# A helical minibinder and its interface with a pentapeptide repeat protein

The target was a pentapeptide repeat-containing protein from an unclassified Synechococcus, possibly a single domain of it. Its site had a helical part and a loop part, each with aromatic side chains set among charged ones. The binder was a 66-residue minibinder with three helices.

Target sequence: MENFNPGLGGQGPSGFDLAMGGLVAVRQALARPDPQVRIRALKDALQHGEEGAQLLLKALQEDKEWEVKFAAWETFLKSDNLHHVQAAKAYQIPLRQVGDIRGKYIAGERDFRWADLRKANLKKADLSGANLIGAKLSGANLEEANLSGAELFGTDLRGAELTGPQLRGANLKGAKLDSEI

Starting binder sequence: SSEELEELFKALKELAKEAAKNGKEFELAMALKDVHDKYAENGESDKAFVIRLVLEKLVEEIREEE

The two are predicted to dock like this:
């Protein structure tokens, strides 16, 4: 045995294990509460191929901290892999089409930020607690829709049919409305 | 460029910090929405995206405090 016993003495194998077990270490660091630890892990992630790139994309989509999301996005933009750069550029284009929002909500989806829902038929739809920051709902039919607890900051609701919706706890601050609310 | 986007993000973080000190988070959020819409309309989707990150965090923080 030519290796020193690194597990019990000064230079342990932990640094070597992190380099050799890279994705496990990256995933563990991404579970830590400190954003700076998560950012450092994301920068290491690209060295682990497509699985590492998937971790970056997940962080960009789902991390709670804006600095971590920015770091994931910037890391992709600076990659020498064209697919990573293209993914970052595609992600920064606003999502404008949602399609079947009712089906997606029933399936558990709540994130509809910046969605293009102009003229959508949402009569009696259950969108309670949905995140609709910046969504375009102009001309939509929201008659009797359940929007209780929904986040509607900055939505465009001009020309929407708003007879009888449930709005308890909804945040309508910064929404564009016809003059009646 | 990447350097411009980093400087924008840094400036927006400082604005958010200052707004929190002065109780102006909602006013900043409304201003950022307007700036975002102008960048998006002009095809500057990278700058709009940076503003989105800051705007969304501000809105979540305001709501959590209520």
């Amino acid at each position: 045995m030519e290796n020193f016993n690194p597990g019990l003495g000064g230079q342990g194998p932990s640094g070597f294990d992190l380099a050799m077990g890279g994705l496990v270490a990256v995933r563990q660091a991404l579970a830590r509460p400190d954003p700076q630890v998560r950012i450092r892990a994301l920068k290491d992630a690209l060295q682990h191929g497509e699985e590492g790139a998937q971790l970056l994309l997940k962080a960009l989509q789902e991390d709670k901290e804006w600095e971590v999301k920015f770091a994931a996005w910037e890391t992709f933009l600076k990659s020498d892999n064209l697919h990573h750069v293209q993914a970052a550029k595609a992600y920064q284009i606003p999502l404008r089409q949602v399609g079947d929002i009712r089906g997606k909500y029933i399936a558990g989806e709540r994130d509809f930020r910046w969605a293009d829902l102009r003229k959508a038929n949402l009569k009696k739809a259950d969108l309670s607690g949905a995140n609709l920051i910046g969504a375009k709902l102009s001309g939509a039919n929201l008659e009797e829709a359940n929007l209780s607890g929904a986040e509607l900051f900055g939505t465009d609701l001009r020309g929407a049919e708003l007879t009888g919706p449930q709005l308890r706890g909804a945040n309508l601050k910064g929404a564009k409305l016809d003059s009646e609310i | 460029s990447s350097e411009e986007l980093e400087e924008l993000f840094k400036a927006l973080k400082e604005l958010a910090k200052e707004a929190a000190k002065n109780g102006k988070e909602f006013e900043l959020a409304m201003a950022l929405k307007d700036v975002h819409d102008k960048y998006a309309e002009n095809g500057e989707s990278d700058k709009a995206f940076v503003i989105r990150l800051v705007l969304e965090k501000l809105v979540e923080e305001i709501r959590e405090e209520e």

The target's helices presented Trp66, Phe70 and Trp73 to binder helices 1 and 3, while its loops presented Trp114 and Phe153 to binder helices 2 and 3. Each mutant was made from, and compared with, the current lead, meaning the best design up to that point. All structures and binding outcomes here were computed, and none came from an experiment.

## Around the target's Trp66

For lysine 13 to isoleucine, predicted binding deteriorated sharply relative to the starting design. On binder helix 1, Lys13 had rested against the target's Trp66 and Glu67. The mutant could not be placed reliably on the target. A plausible reading was that a long side chain with a positive tip suited a ring beside an acid better than a branched hydrocarbon did.

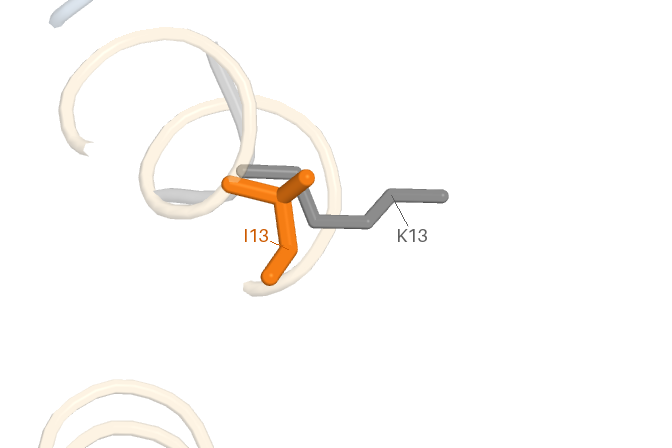
Lysine 13 to isoleucine, with the old binder laid onto the new pose, the old side chain gray and the new one orange; target residues, blue in other close-ups, were too distant to draw. The close-ups each come from a single predicted structure, whose polar contacts are dashed; the text counts only contacts that most of the models share.

Changing lysine 57 to glutamate made predicted binding much weaker. Lys57, on binder helix 3, had lain against the target's Trp66 and formed a salt bridge with its Glu65. No dependable complex emerged, but reversing the charge probably turned that attraction into repulsion.

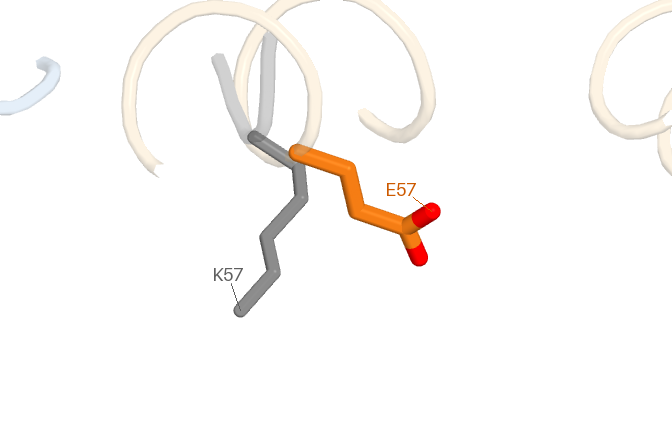
Lysine 57 to glutamate, with the old binder laid onto the new pose and no target residue near enough to draw.

With phenylalanine 9 to tyrosine, the computed affinity for the target fell steeply. Phe9, on binder helix 1, had nestled among the target's Trp66, Glu67 and Phe70. The mutant's placement was uncertain. Since tyrosine added only a hydroxyl, this spot may have lacked the room or a hydrogen-bonding partner for it.

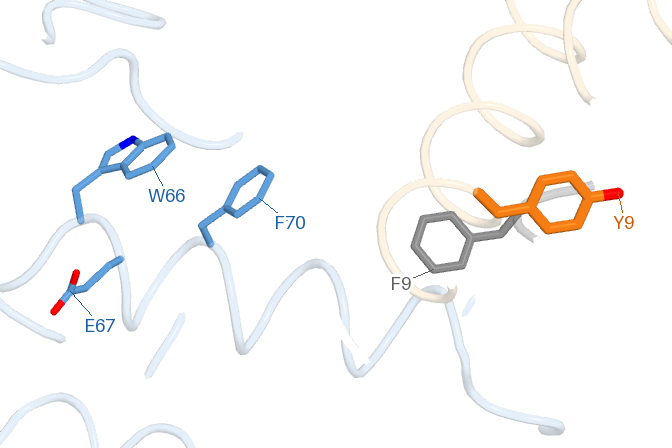
Phenylalanine 9 to tyrosine, with the target's Trp66, Glu67 and Phe70.

The valine 54 to methionine mutant was expected to bind far more weakly than the current lead. Val54, on binder helix 3, had touched the target's Trp66. The longer methionine may have crowded that ring, although the model was too uncertain to show it.

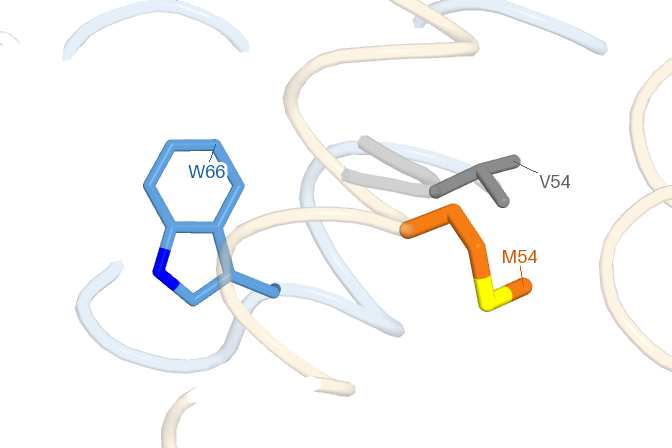
Valine 54 to methionine, with the target's Trp66.

## Binder helix 3 and the adjoining face of helix 1

Against the target, the arginine 52 to glutamate form was predicted to perform far worse than the current lead. The binder's Arg52 had leaned on the target's Trp114, and no trustworthy arrangement was found for the mutant. The electron-rich face of tryptophan attracts cations, so a shorter, negative side chain was probably a poor replacement.

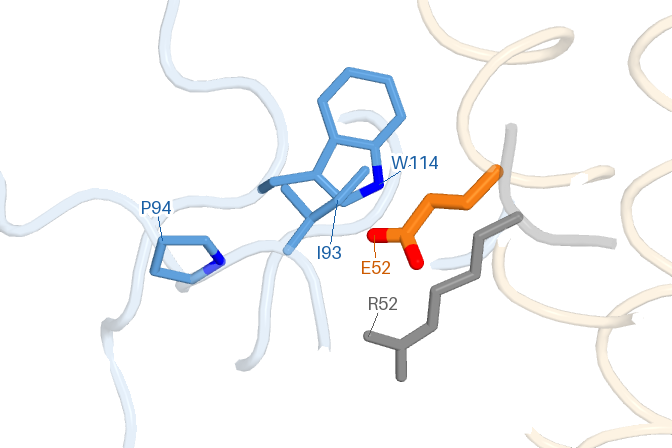
Arginine 52 to glutamate, with the target's Ile93, Pro94 and Trp114.

When the binder's aspartate 46 was changed to lysine, the complex was predicted to form less readily. Asp46, early in helix 3, had contacted the target's Trp73. The loss was milder than the preceding ones, though the binding mode was again unresolved. The old contact alone did not explain the preference for aspartate.

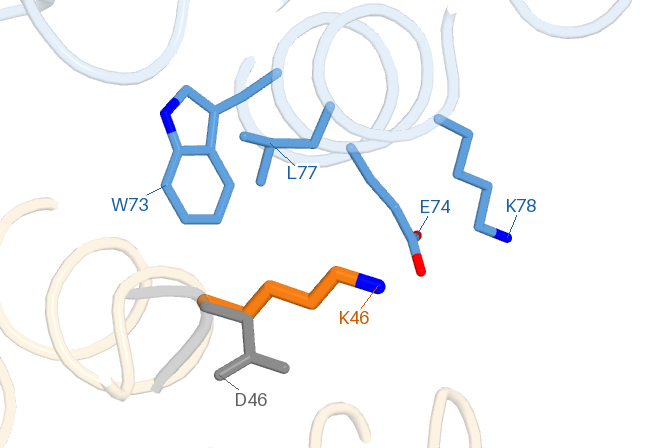
Aspartate 46 to lysine, with the old binder laid onto the new pose and the target's Trp73, Glu74, Leu77 and Lys78.

For phenylalanine 49 to isoleucine, modelled binding deteriorated greatly. Phe49, on binder helix 3, had fitted against the target's Leu60, Trp73, Tyr91 and Gln92. The new contacts could not be established. Isoleucine was still hydrophobic, which suggested that the reach and flat shape of the ring mattered too.

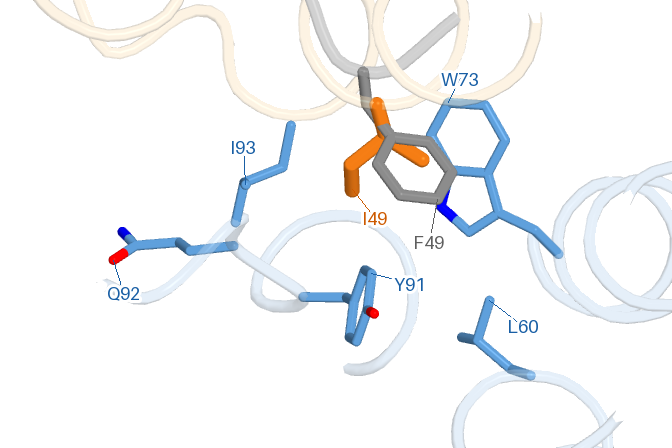
Phenylalanine 49 to isoleucine, with the target's Leu60, Trp73, Tyr91, Gln92 and Ile93.

Changing glutamate 56 to proline made computed binding far weaker. The binder's Glu56 had formed a salt bridge with the target's Arg113, hydrogen-bonded to its Trp114 and touched its Ile133. The mutant had no well-defined position. Proline could supply neither polar interaction and, lacking a backbone amide hydrogen, may also have distorted helix 3.

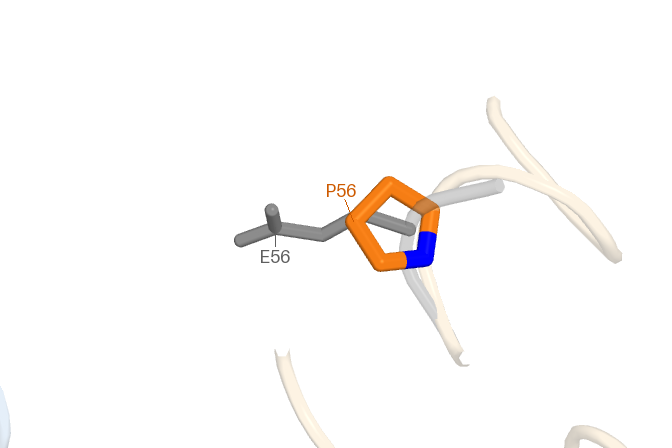
Glutamate 56 to proline, with the old binder laid onto the new pose and no target residue within drawing range.

With phenylalanine 9 to aspartate, predicted affinity dropped a long way. The binder lost the ring that had met the target's Trp66 and Phe70, and no reliable complex was obtained. A small acid would have covered little of those aromatics and might have repelled the target's Glu67.

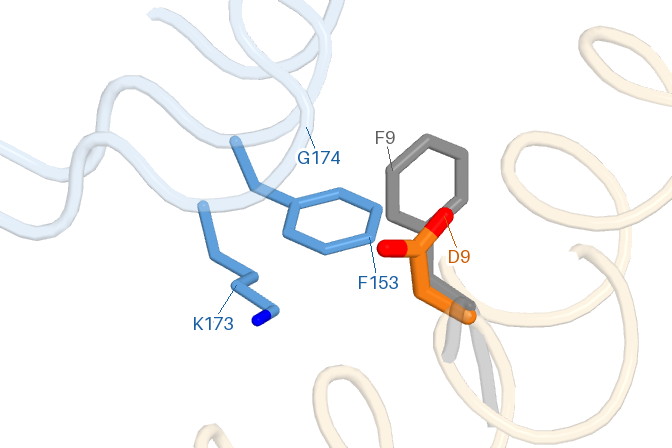
Phenylalanine 9 to aspartate, with the old binder laid onto the new pose and the target's Phe153, Lys173 and Gly174.

The leucine 53 to tyrosine mutant was predicted to bind much more weakly than the current lead. Leu53, on binder helix 3, had sat against the target's Lys69 and Phe70. The new geometry remained doubtful, but a larger, rigid ring with a polar tip may not have fitted there.

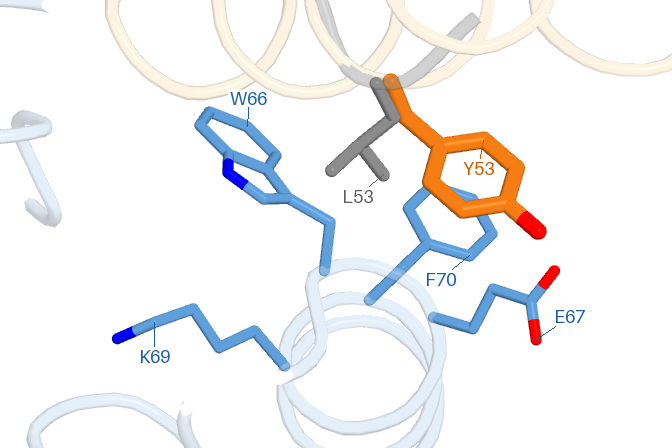
Leucine 53 to tyrosine, with the target's Trp66, Glu67, Lys69 and Phe70.

Against the target, the phenylalanine 49 to glutamate form performed far worse than the current lead in the predictions. It found no convincing placement. Keeping the old one would have put a charge beside the target's Leu60, Trp73 and Tyr91, probably at a high cost in lost hydration. As with isoleucine, the ring's broad contact was also missing.

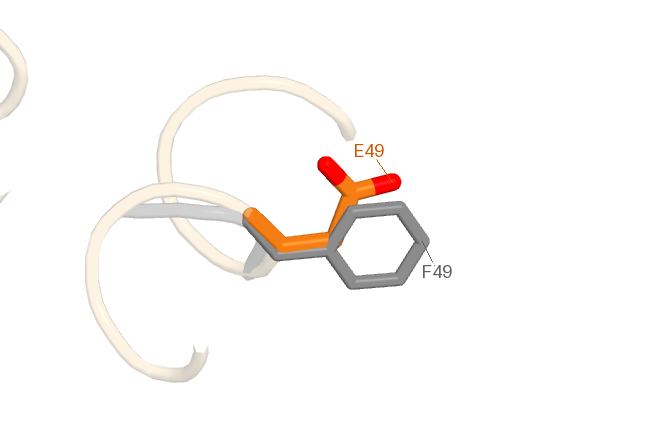
Phenylalanine 49 to glutamate, with the old binder laid onto the new pose and no target residue close enough to show.

When the binder's phenylalanine 9 was changed to histidine, the complex was expected to form far less readily. Its structure was uncertain, but the smaller, more polar ring presumably matched the target's Trp66 and Phe70 poorly. Aromatic character alone seemed insufficient. The starting design remained the current lead.

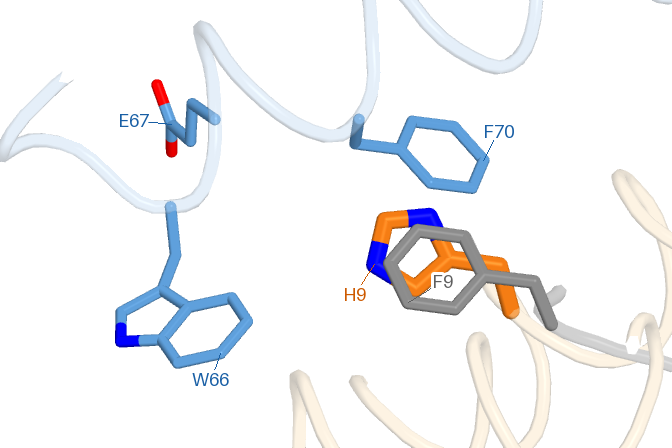
Phenylalanine 9 to histidine, with the target's Trp66, Glu67 and Phe70.

## The tip of binder helix 1 and the target's loops

For serine 2 to valine, predicted binding improved. At the tip of binder helix 1, Ser2 had only grazed the target's Glu74 and Lys78, whereas valine settled against both, probably using the nonpolar stems of these charged side chains. Elsewhere, the binder's Ala40 and Ser45 gained contact with the target's Pro94. This mutant became the current lead.

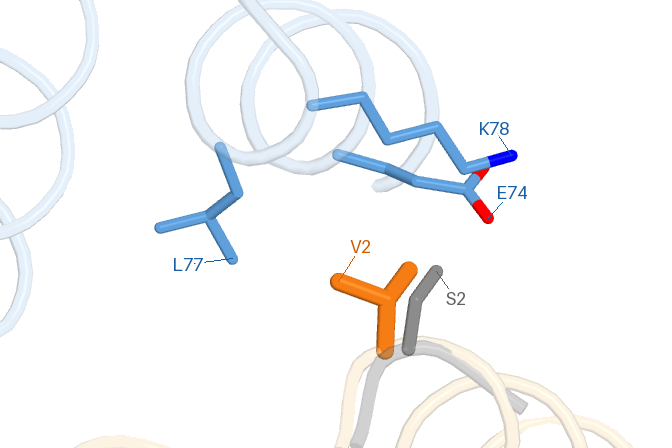
Serine 2 to valine, with the target's Glu74, Leu77 and Lys78.

Changing leucine 55 to valine made modelled binding stronger. From binder helix 3, both side chains touched the target's Trp114 and Phe153, so the local contacts did not explain the gain. The smaller residue may have let the binder reseat itself: its Phe26 reached the target's Gly174, its Lys33 reached the target's Gly134, and its Asp46 formed a salt bridge with the target's Lys89, although its Ala40 left the target's Pro94. The substitution was kept alongside Val2.

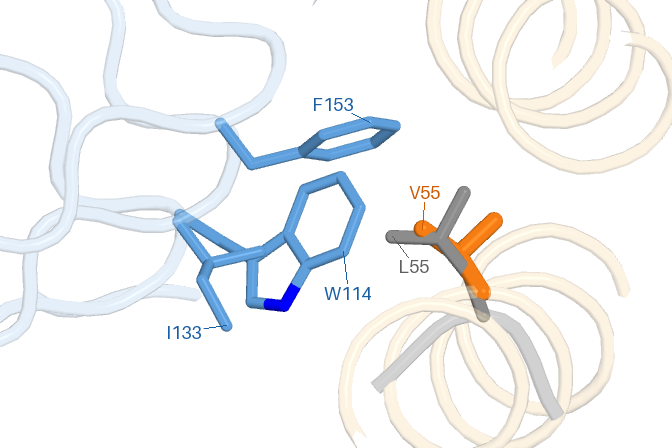
Leucine 55 to valine, with the target's Trp114, Ile133 and Phe153.

With methionine 30 to tryptophan, the expected affinity fell sharply. Met30, on binder helix 2, had lain against the target's Phe153 and Gly174. The mutant could not be positioned with confidence, perhaps because a bulky double ring did not fit where a flexible chain had. Methionine was retained.

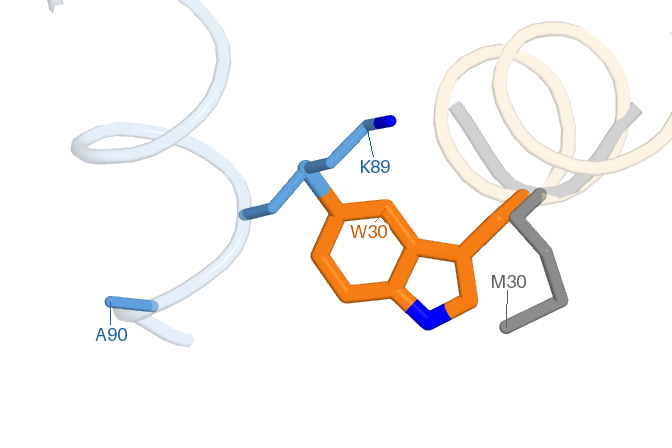
Methionine 30 to tryptophan, with the old binder laid onto the new pose and the target's Lys89 and Ala90.

## Beside the target's Phe70 and Trp114

The phenylalanine 9 to methionine mutant was predicted to bind more weakly than the current lead. Methionine still touched the target's Trp66 and Phe70 but no longer its Glu67, and the binder's Phe26 and Lys33 lost their respective contacts with the target's Gly174 and Gly134. A nonpolar chain apparently replaced the ring only in part. This complex stayed well defined, unlike those of the other position 9 mutants, though it came from a different lead. Phe9 stayed.

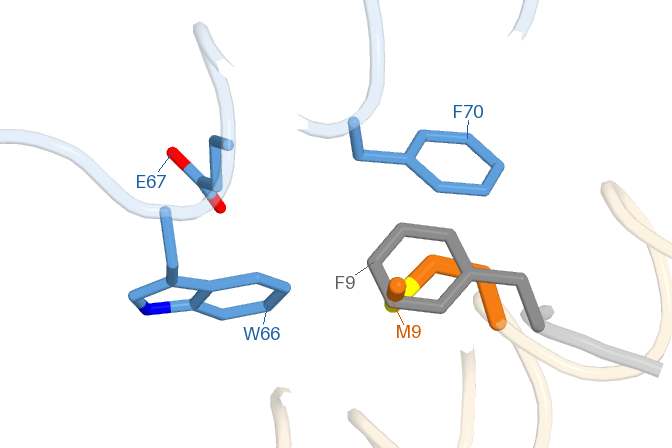
Phenylalanine 9 to methionine, with the target's Trp66, Glu67 and Phe70.

Against the target, the glutamate 6 to serine form was computed to perform better than the current lead. Glu6, on binder helix 1, had touched the target's Phe70 and formed a salt bridge with its Lys78, but had also pressed against its like-charged Glu74. Serine kept only the Phe70 contact. Relief from repulsion seemingly outweighed the lost bridge, and the substitution was carried forward.

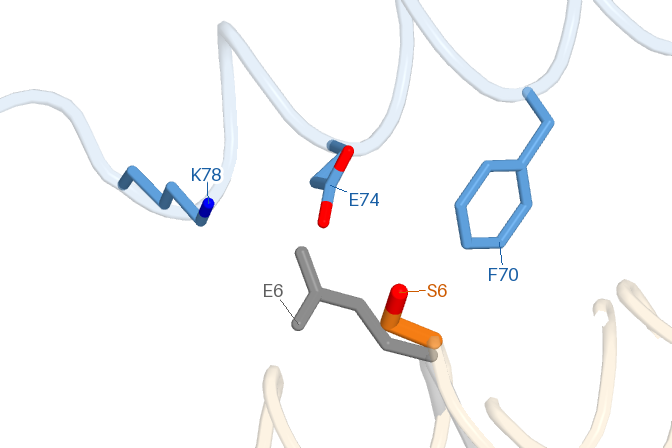
Glutamate 6 to serine, with the target's Phe70, Glu74 and Lys78.

When the binder's lysine 33 was changed to valine, the complex was predicted to form more readily. Lys33, on helix 2, had contacted the target's Trp114 and Gly154 and hydrogen-bonded to the Gly154 backbone, but its charge lay near the target's Lys176. Valine gave up the hydrogen bond, kept both neighbours and also met the target's Phe153. The binder's Arg63 gained contact with the target's Asn171. Less repulsion and more nonpolar contact could both have helped, and valine was kept.

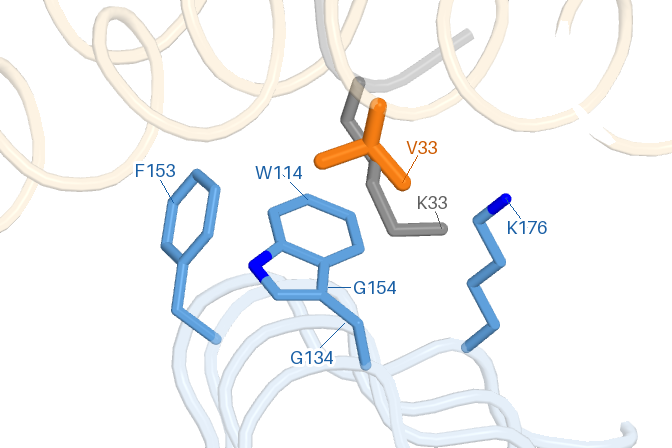
Lysine 33 to valine, with the target's Trp114, Gly134, Phe153, Gly154 and Lys176.

## The whole interface

The best design combined serine 2 to valine, glutamate 6 to serine, lysine 33 to valine and leucine 55 to valine. It was predicted to bind far better than the start, with a confidently modelled interface.

Final binder sequence: SVEELSELFKALKELAKEAAKNGKEFELAMALVDVHDKYAENGESDKAFVIRLVVEKLVEEIREEE

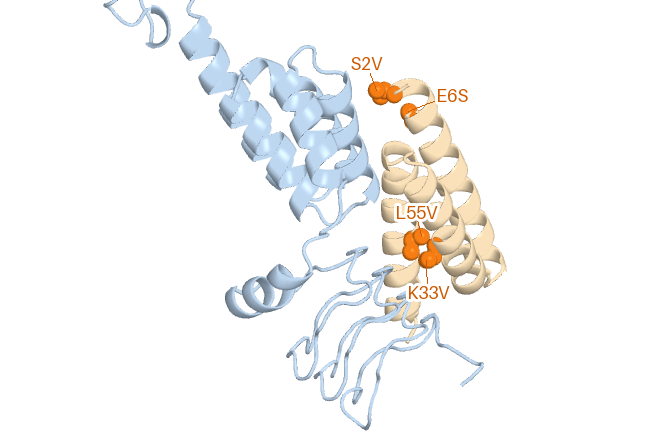
The final complex, with the target pale blue, the binder pale orange and the side chains that differed from the start as orange spheres.

Against the target's helices, the predictions favored phenylalanine at binder positions 9 and 49, leucine at 53, valine at 54, and lysines at 13 and 57 beside the target's Trp66. In the final model, Lys13 formed a salt bridge with the target's Glu67, while Lys57 no longer bridged to the target's Glu65. Aspartate was preferred to lysine at 46, consistent with its eventual pairing with the target's Lys89. Near the target's Glu74, small uncharged residues were favored: valine at binder position 2 and serine at 6.

Against the target's loops, the predictions favored compact valines at binder positions 33 and 55, methionine over tryptophan at 30, arginine at 52 beside the target's Trp114, and glutamate at 56 opposite its Arg113. They disfavored the tested replacements for either phenylalanine, added bulk at 30, 53 or 54, reversed charges at 46, 52 or 57, proline within helix 3, and like charges facing each other across the interface.